# Side-chain swaps in a nanobody against a Fulvivirga viral A-type inclusion protein

The target is viral A-type inclusion protein from Fulvivirga, possibly a single domain of it: MNHLIKFFTLSICLLAISCAGNKTQEEANSTEESELPKEEQIEKSLYDEVMAVHDEMMPKMESMMEIKGRLIEMSDSLREAGKATESSVYVSAVDKIEGADEAMMGWMRQFKPNMEGMSHQEKVDYLTTQKNKMDSVKVVMQVAISNGDSLLSN

The starting nanobody, numbered sequentially along the chain, was: QVQLVESGGGLVQAGGSLRLSCAASRRLFILNPMAWFRQAPGKEREFVAKISYTGSPITYGDSVKGRFTISRDNAEYLVYLQMDSLKPEDTAVYYCAAESQRPVGRGFDISYYWGQGTQVTVSS

The two are predicted to dock like this:
Amino acid sequence: MNHLIKFFTLSICLLAISCAGNKTQEEANSTEESELPKEEQIEKSLYDEVMAVHDEMMPKMESMMEIKGRLIEMSDSLREAGKATESSVYVSAVDKIEGADEAMMGWMRQFKPNMEGMSHQEKVDYLTTQKNKMDSVKVVMQVAISNGDSLLSN
Amino acid sequence: QVQLVESGGGLVQAGGSLRLSCAASRRLFILNPMAWFRQAPGKEREFVAKISYTGSPITYGDSVKGRFTISRDNAEYLVYLQMDSLKPEDTAVYYCAAESQRPVGRGFDISYYWGQGTQVTVSS
């Protein structure tokens, strides 16, 4: 029995409009014209800012899982040795990692890349808000990773 | 390396209680949120509950919220599902699962490691 579980959130695929003439059927010539309406240029620039932060931080999710596993190993070892106070520091660091993971995954679940039904100003406001949220996610991830790395380098 | 074994299923009267247990391999247990699903005859597998390693957050399916409690014993690599106020509609095979999330491009894939399942039958 094949239990292939599909995505629970939308994958955000930014189609690369290639300089070699690769085109989507919908946006076949918009990028090559370099003359998108001013409003669309602003929207695209803001969208790219949001996605730049996302794309920078997404690969660090694997690092977070590795760090989490090692923190749990340290916590378990200390608890078995009767060092509950020391163990609890590692549990706290695991909690920060789990919170950071949920911050990124939660953001991805609610982000609406197509912004259907929004006016120009609504898209600008939405993307500005989403950029602030992604900046916050980045900080939460960086703090969790740095904290975990510091504990593991002892 | 990947083993999940459920136990504690059985026949119970409506209004009764039952506790399911899941023994998991250490690696699977520490790296993944642990979950329970169920599948009634002729139906698709339905999410029941999920719990992270630190025990928070906990998520429940709407149909079991308030009646079922998921918990974990991190020292013994055990996950429990306490089922109270059972109804005939809760009759199903219950599966322990470990939820694996992996970034793929700009999204992620979700996959599950499954146990063999344990039958719960709630009679009226």

All structures and binding changes here are computational predictions, not experimental observations.

## Trial 1: Y53→M/T54→S

The double swap Y53→M/T54→S in CDR2 was predicted to bind much more weakly than the starting design. Y53 had packed against target I72 and made a backbone hydrogen bond to target E98, while T54 packed against target V94, D95 and E98 and hydrogen-bonded to both acids. The variant could not be placed reliably. Losing an aromatic ring and a methyl group may have loosened this patch, though the two effects could not be separated.

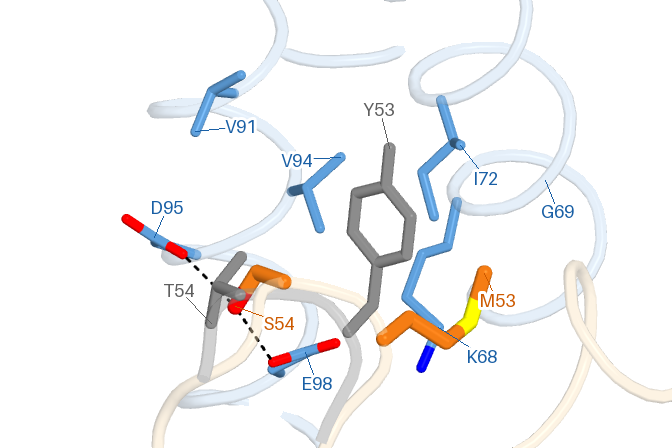
Y53→M/T54→S near target I72, V94, D95 and E98, with old side chains in gray, new ones in orange and target residues in blue. Here and below, any dashes link polar atoms that lie close in one sampled model; the text follows the consensus of the predictions, so the two can differ.

## Trial 2: Y53→N

Y53→N alone underperformed severely in silico, and the binding orientation became uncertain. Asparagine can still form backbone hydrogen bonds, but offers little nonpolar surface to target I72. This suggested that the tyrosine side chain itself mattered.

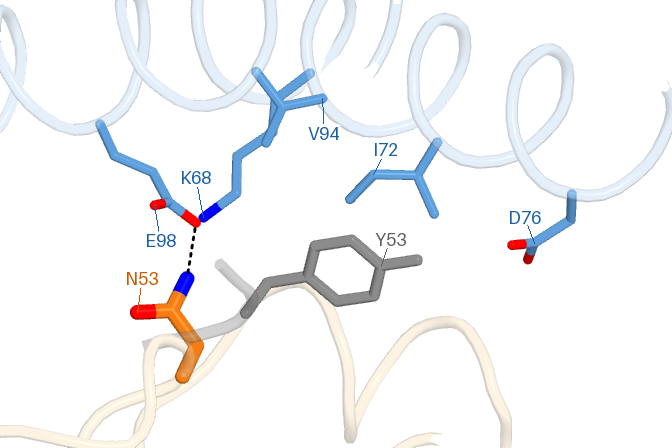
Y53→N beside target K68, I72, V94 and E98.

## Trial 3: Y112→W

Y112→W in CDR3 was predicted to be tolerated, without benefit. The tyrosine only grazed target I5 and F8, and tryptophan made no lasting contact, so the larger ring apparently had little to act on. The starting design remained the running best.

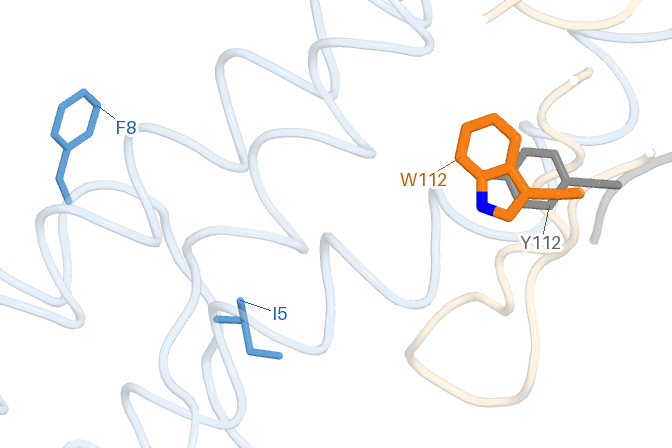
Y112→W with target I5 and F8.

## Trial 4: I30→V/R106→I

Combining I30→V in CDR1 with R106→I in CDR3 gave a poorer predicted binder. I30 had rested against target I72. R106 had used both parts of arginine, packing against target M51, H54 and D55 and pairing its charged tip with D55. Isoleucine cannot form that salt bridge, a plausible cost, but the variant had no dependable pose and the shorter valine may have contributed.

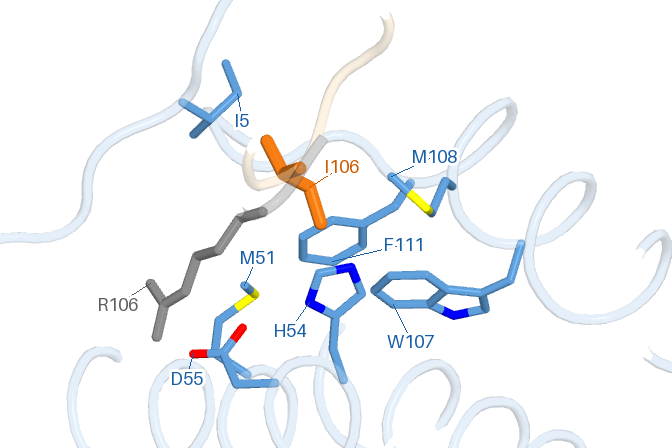
R106→I near target M51, H54 and D55.

## Trial 5: Y112→F

Y112→F left predicted binding about the same. Phenylalanine did not maintain even the tyrosine's light touch on target I5 and F8. The nanobody shifted, and its Q101 gained a hydrogen bond to target D101, but this brought no net advantage and the swap was dropped.

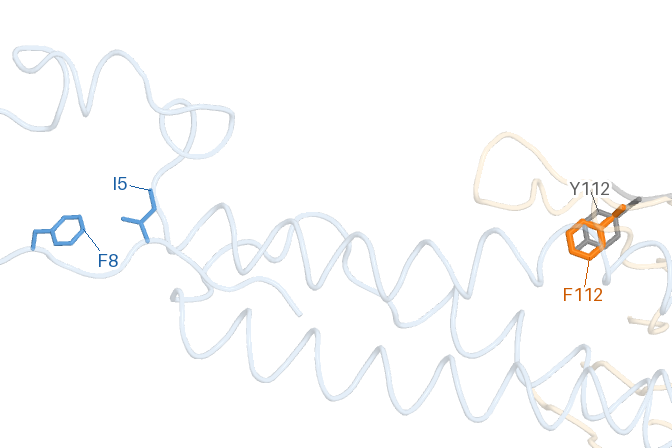
Y112→F with target I5 and F8.

## Trial 6: F108→I

The CDR3 swap F108→I was expected to hurt binding. F108 had packed against target M105 and M108, whose flexible, sulfur-containing side chains suit an aromatic face. With isoleucine, no convincing arrangement emerged, suggesting that hydrophobicity alone could not replace the ring's size and shape.

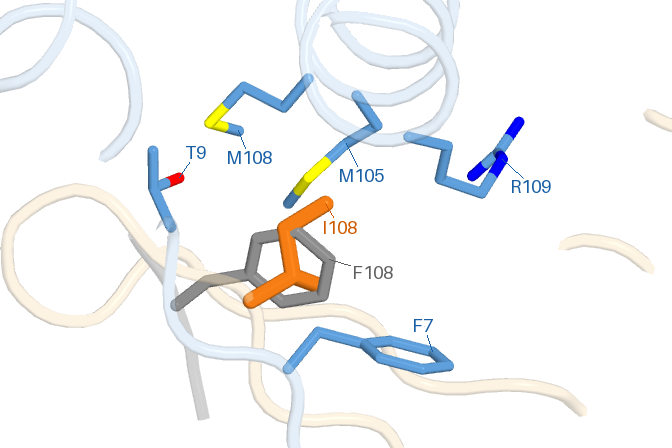
F108→I near target M105 and M108.

## Trial 7: N32→Q/Y112→R

N32→Q/Y112→R underperformed the running best in silico. N32, in CDR1, had no persistent target contact, and Y112 only skimmed target I5 and F8. The variant's placement was unresolved, and the contacts did not explain the decline.

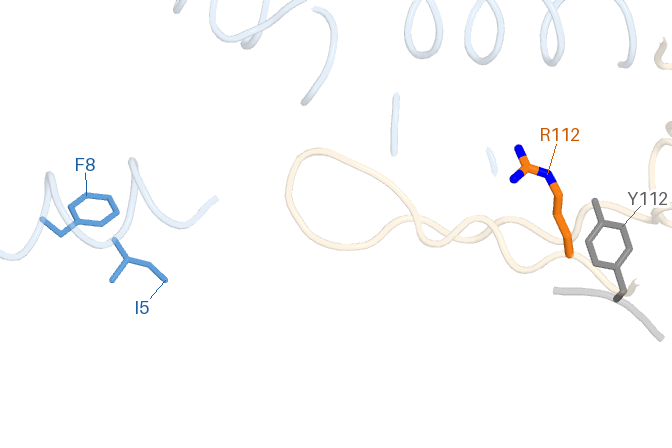
Y112→R with target I5 and F8.

## Trial 8: Y53→V/R106→L

Y53→V/R106→L was predicted to be highly damaging. It removed both the ring that met target I72 and the charge that paired with target D55. Both replacements are hydrophobic, but valine is short and leucine cannot complement an acid. Either could have contributed, and no trustworthy pose was available to distinguish them.

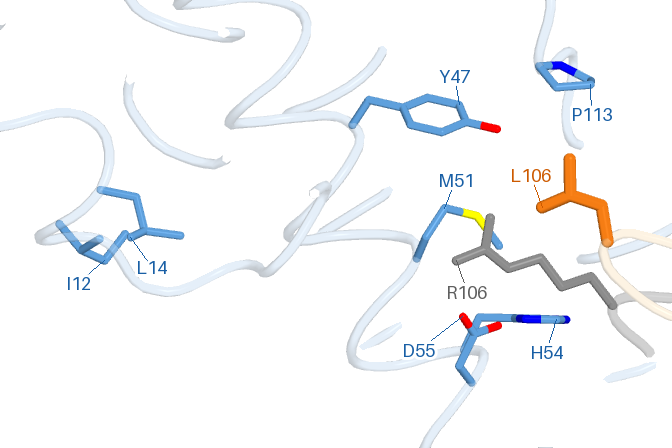
R106→L near target Y47, M51, H54 and D55.

## Trial 9: Y53→D/R102→K

With Y53→D/R102→K, the nanobody was a far poorer predicted binder and lacked a well-defined position on the target. R102, in CDR3, had made no regular contact and its replacement kept the charge. Suspicion therefore fell on position 53, where a small acid replaced the ring beside hydrophobic target I72 and acidic E98.

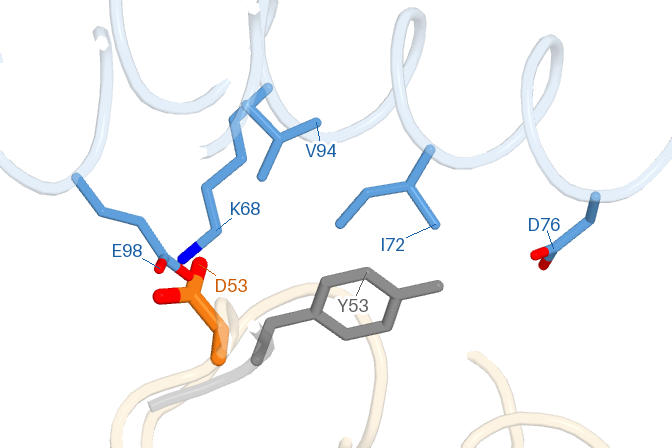
Y53→D, overlaid on the earlier design's pose, with target I72, D76 and E98.

## Trial 10: S52→D

The CDR2 swap S52→D was predicted to weaken binding greatly. The serine had hydrogen-bonded to target E98. Aspartate replaces a hydroxyl donor with a negative charge, so repulsion from E98 was a likely cause, although the variant's geometry remained in doubt.

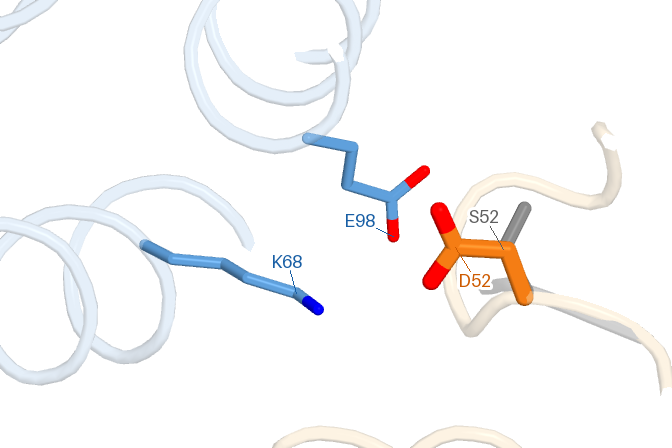
S52→D, overlaid on the earlier design's pose, with target K68 and E98.

## Trial 11: Q101→R

Q101→R in CDR3 was predicted to bind much more tightly. Glutamine had packed against target M105. Arginine kept that contact and added a salt bridge to target D101, its long chain serving the methionine while its positive tip reached the acid. The new charge pair probably accounted for the gain, and this design became the running best.

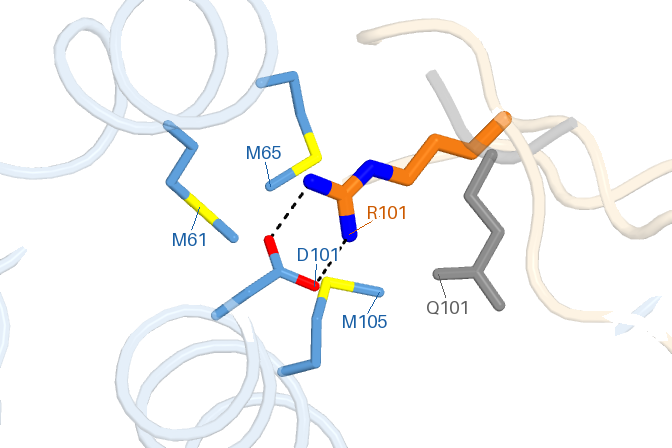
Q101→R with target M61, M65, D101 and M105.

## Trial 12: Y53→T/S111→Y

Added to the R101 design, Y53→T/S111→Y was expected to hurt badly. S111, in CDR3, had no stable contact to lose, whereas Y53 had packed against target I72. The complex could not be modelled with confidence. An effect of the bulky Y111 could not be excluded, but the result matched every earlier removal of the Y53 ring.

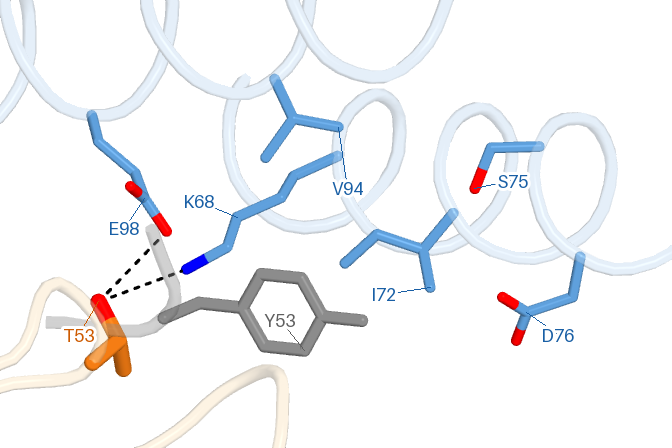
Y53→T near target I72, D76, V94 and E98.

## Trial 13: P103→M

P103→M in CDR3 performed about as well as the running best in silico. The proline had touched target M58 in the starting design but had no consistent partner in the R101 design. Methionine reached M58 as the pose shifted, yet the added packing brought no predicted gain, and proline was kept.

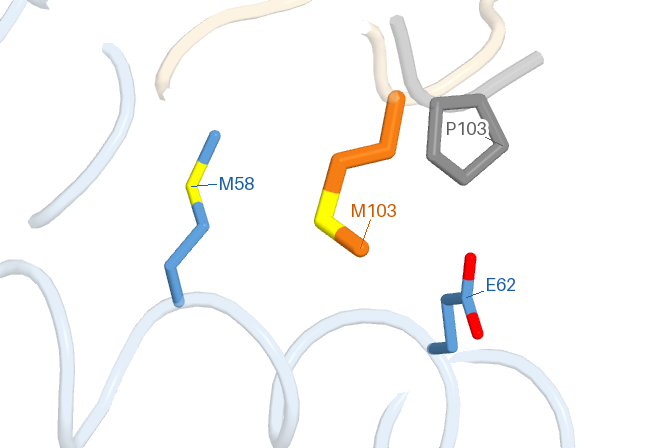
P103→M with target M58 and E62.

## Trial 14: I30→V/T54→F

I30→V/T54→F was predicted to bind more weakly. Valine preserved the contact with target I72. F54 packed against target I72, S75, V91 and V94, but gave up threonine's hydrogen bonds to target D95 and E98. As the nanobody moved, its Y53 gained packing and a hydrogen bond with target D76 but lost its backbone bond to E98, and its R26 lost a salt bridge to D76. The new contacts apparently did not repay the lost polar ones, though T54→F was not tested alone.

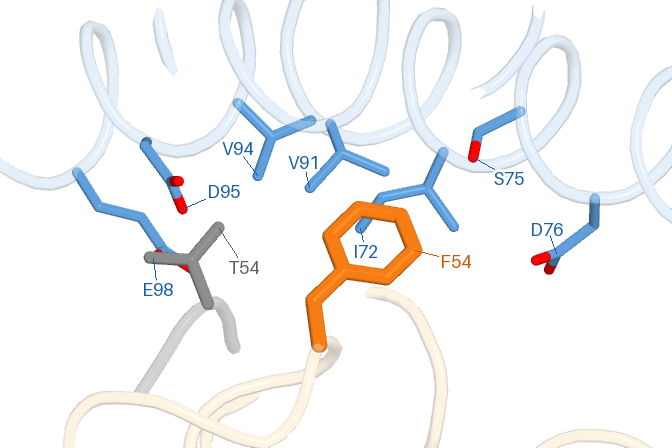
T54→F among target I72, S75, V91, V94, D95 and E98.

## Trial 15: I30→R/S52→T

I30→R/S52→T outperformed the running best in silico. R30 retained isoleucine's packing against target I72 and added packing and a salt bridge with target D76, which nanobody R26 no longer paired with. T52 kept serine's hydrogen bond to target E98 and also packed against it, presumably helped by its extra methyl group. Nanobody Y53 and S56 gained hydrogen bonds to target D76 and D95, respectively. Neither swap could be credited separately, and both joined R101 in the new running best.

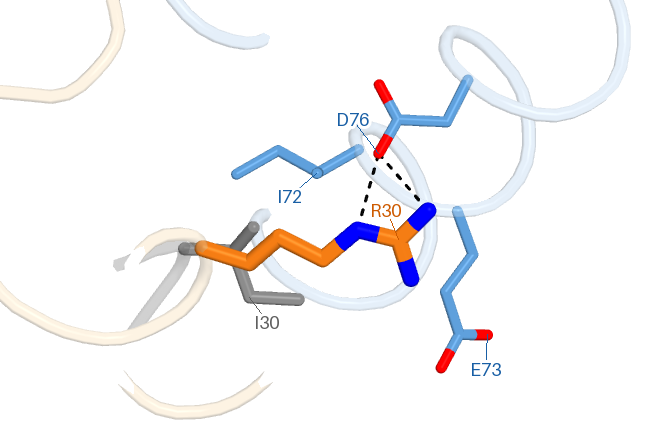
I30→R with target I72, E73 and D76.

## Trial 16: G107→R/F108→A

The CDR3 pair G107→R/F108→A gave a much poorer predicted binder. In the running best, F108 lay against target M58, M61, M105 and M108, whereas alanine reached only M105. R107, like the glycine before it, merely brushed target M58. In the shifted pose, nanobody R106 and I110 gained packing against target D55 and M105, respectively, but R30 lost its packing against target D76, and nanobody K50 approached the like-charged target R109. Emptying the methionine patch was a likely cost, perhaps compounded by losing glycine's flexibility.

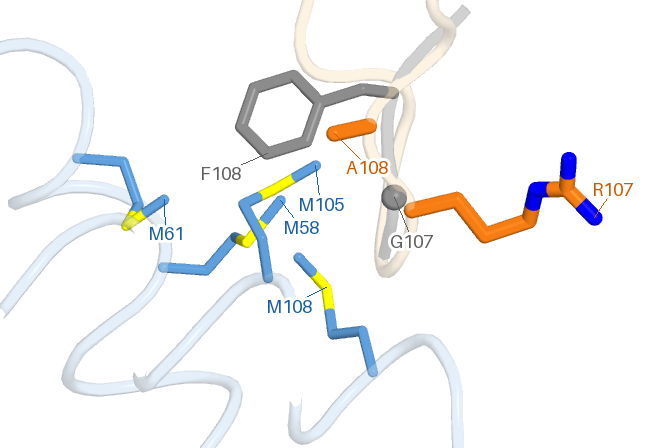
G107→R/F108→A with target M58, M61, M105 and M108.

## Trial 17: R101→Y/F108→G

R101→Y/F108→G was predicted to be severely damaging. Glycine hardly touched the target, and Y101 took over the methionines that F108 had covered, at the price of the salt bridge to target D101. The pose changed: nanobody I110 gained packing against target R109, but R30, T54 and S56 lost contacts with target D76, E98 and D95, respectively. A ring supplied from another position seemed unable to replace F108 and R101 together.

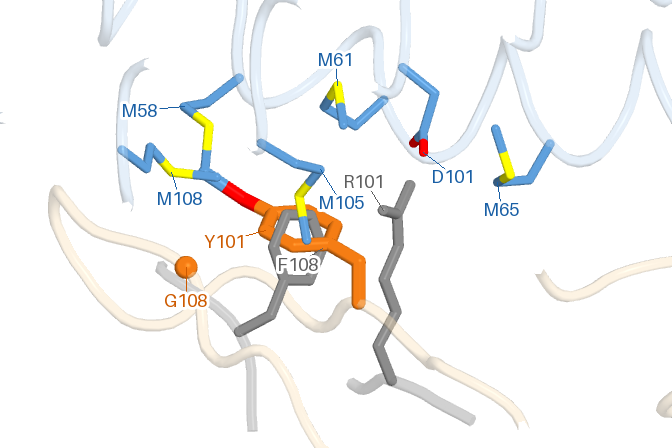
R101→Y/F108→G with target M58, M61, D101, M105 and M108.

## Trial 18: R30→S/P103→M

R30→S/P103→M made little predicted difference and was not carried forward. Serine lost the salt bridge to target D76 and only lightly touched target K68 and I72. At position 103, proline's packing against target E62 gave way to methionine's against target M58. Since P103→M had been neutral earlier, the R30 salt bridge may have been dispensable, although compensation by methionine remained possible.

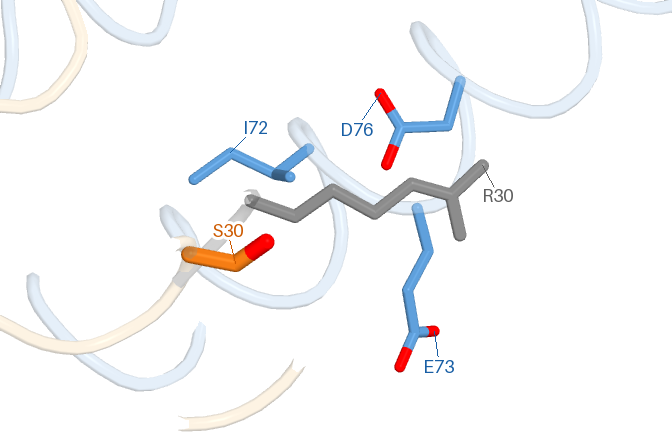
R30→S with target I72, E73 and D76.

## What the predictions favor

The overall best design came from trial 15 and carried I30→R/S52→T/Q101→R. It had a confidently modelled interface and was predicted to bind much more tightly than the starting nanobody.

Its sequence was: QVQLVESGGGLVQAGGSLRLSCAASRRLFRLNPMAWFRQAPGKEREFVAKITYTGSPITYGDSVKGRFTISRDNAEYLVYLQMDSLKPEDTAVYYCAAESRRPVGRGFDISYYWGQGTQVTVSS

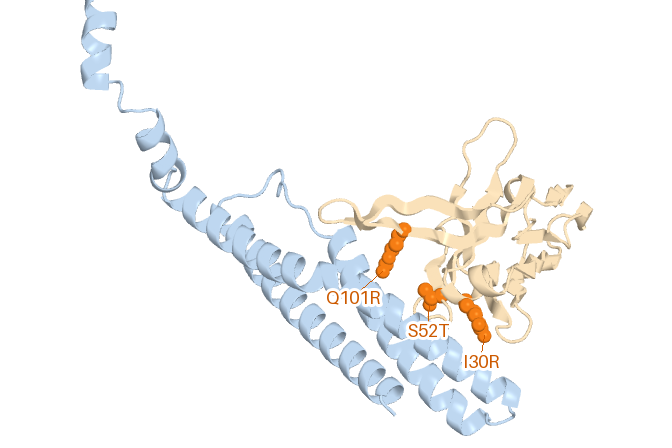
The final complex, with the target in pale blue, the nanobody in pale orange and the side chains changed from the start as orange spheres.

The predictions favor aromatic rings on the target's helical hydrophobic patches: nanobody Y53 against I72 and V94, and F108 against M58, M61, M105 and M108. Every design that replaced either ring with something smaller underperformed in silico.

The surrounding acids call for positive charges and hydrogen-bond donors. Nanobody R101, paired with target D101, gave the clearest predicted gain from a single swap. R106 suits target D55 and its neighbors M51 and H54, though it was only replaced alongside other swaps. Small hydroxyl side chains at nanobody positions 52, 54 and 56 complement target E98 and D95. R30 fits target I72 and D76, but the evidence that it is needed is weaker.

The predictions argue against placing an acid beside target E98, shrinking either ring, or trading the polar contacts of nanobody T54, R101 and R106 for hydrophobic bulk. Methionine at nanobody position 103 and alternative rings at 112 are expected to be tolerated but to add little.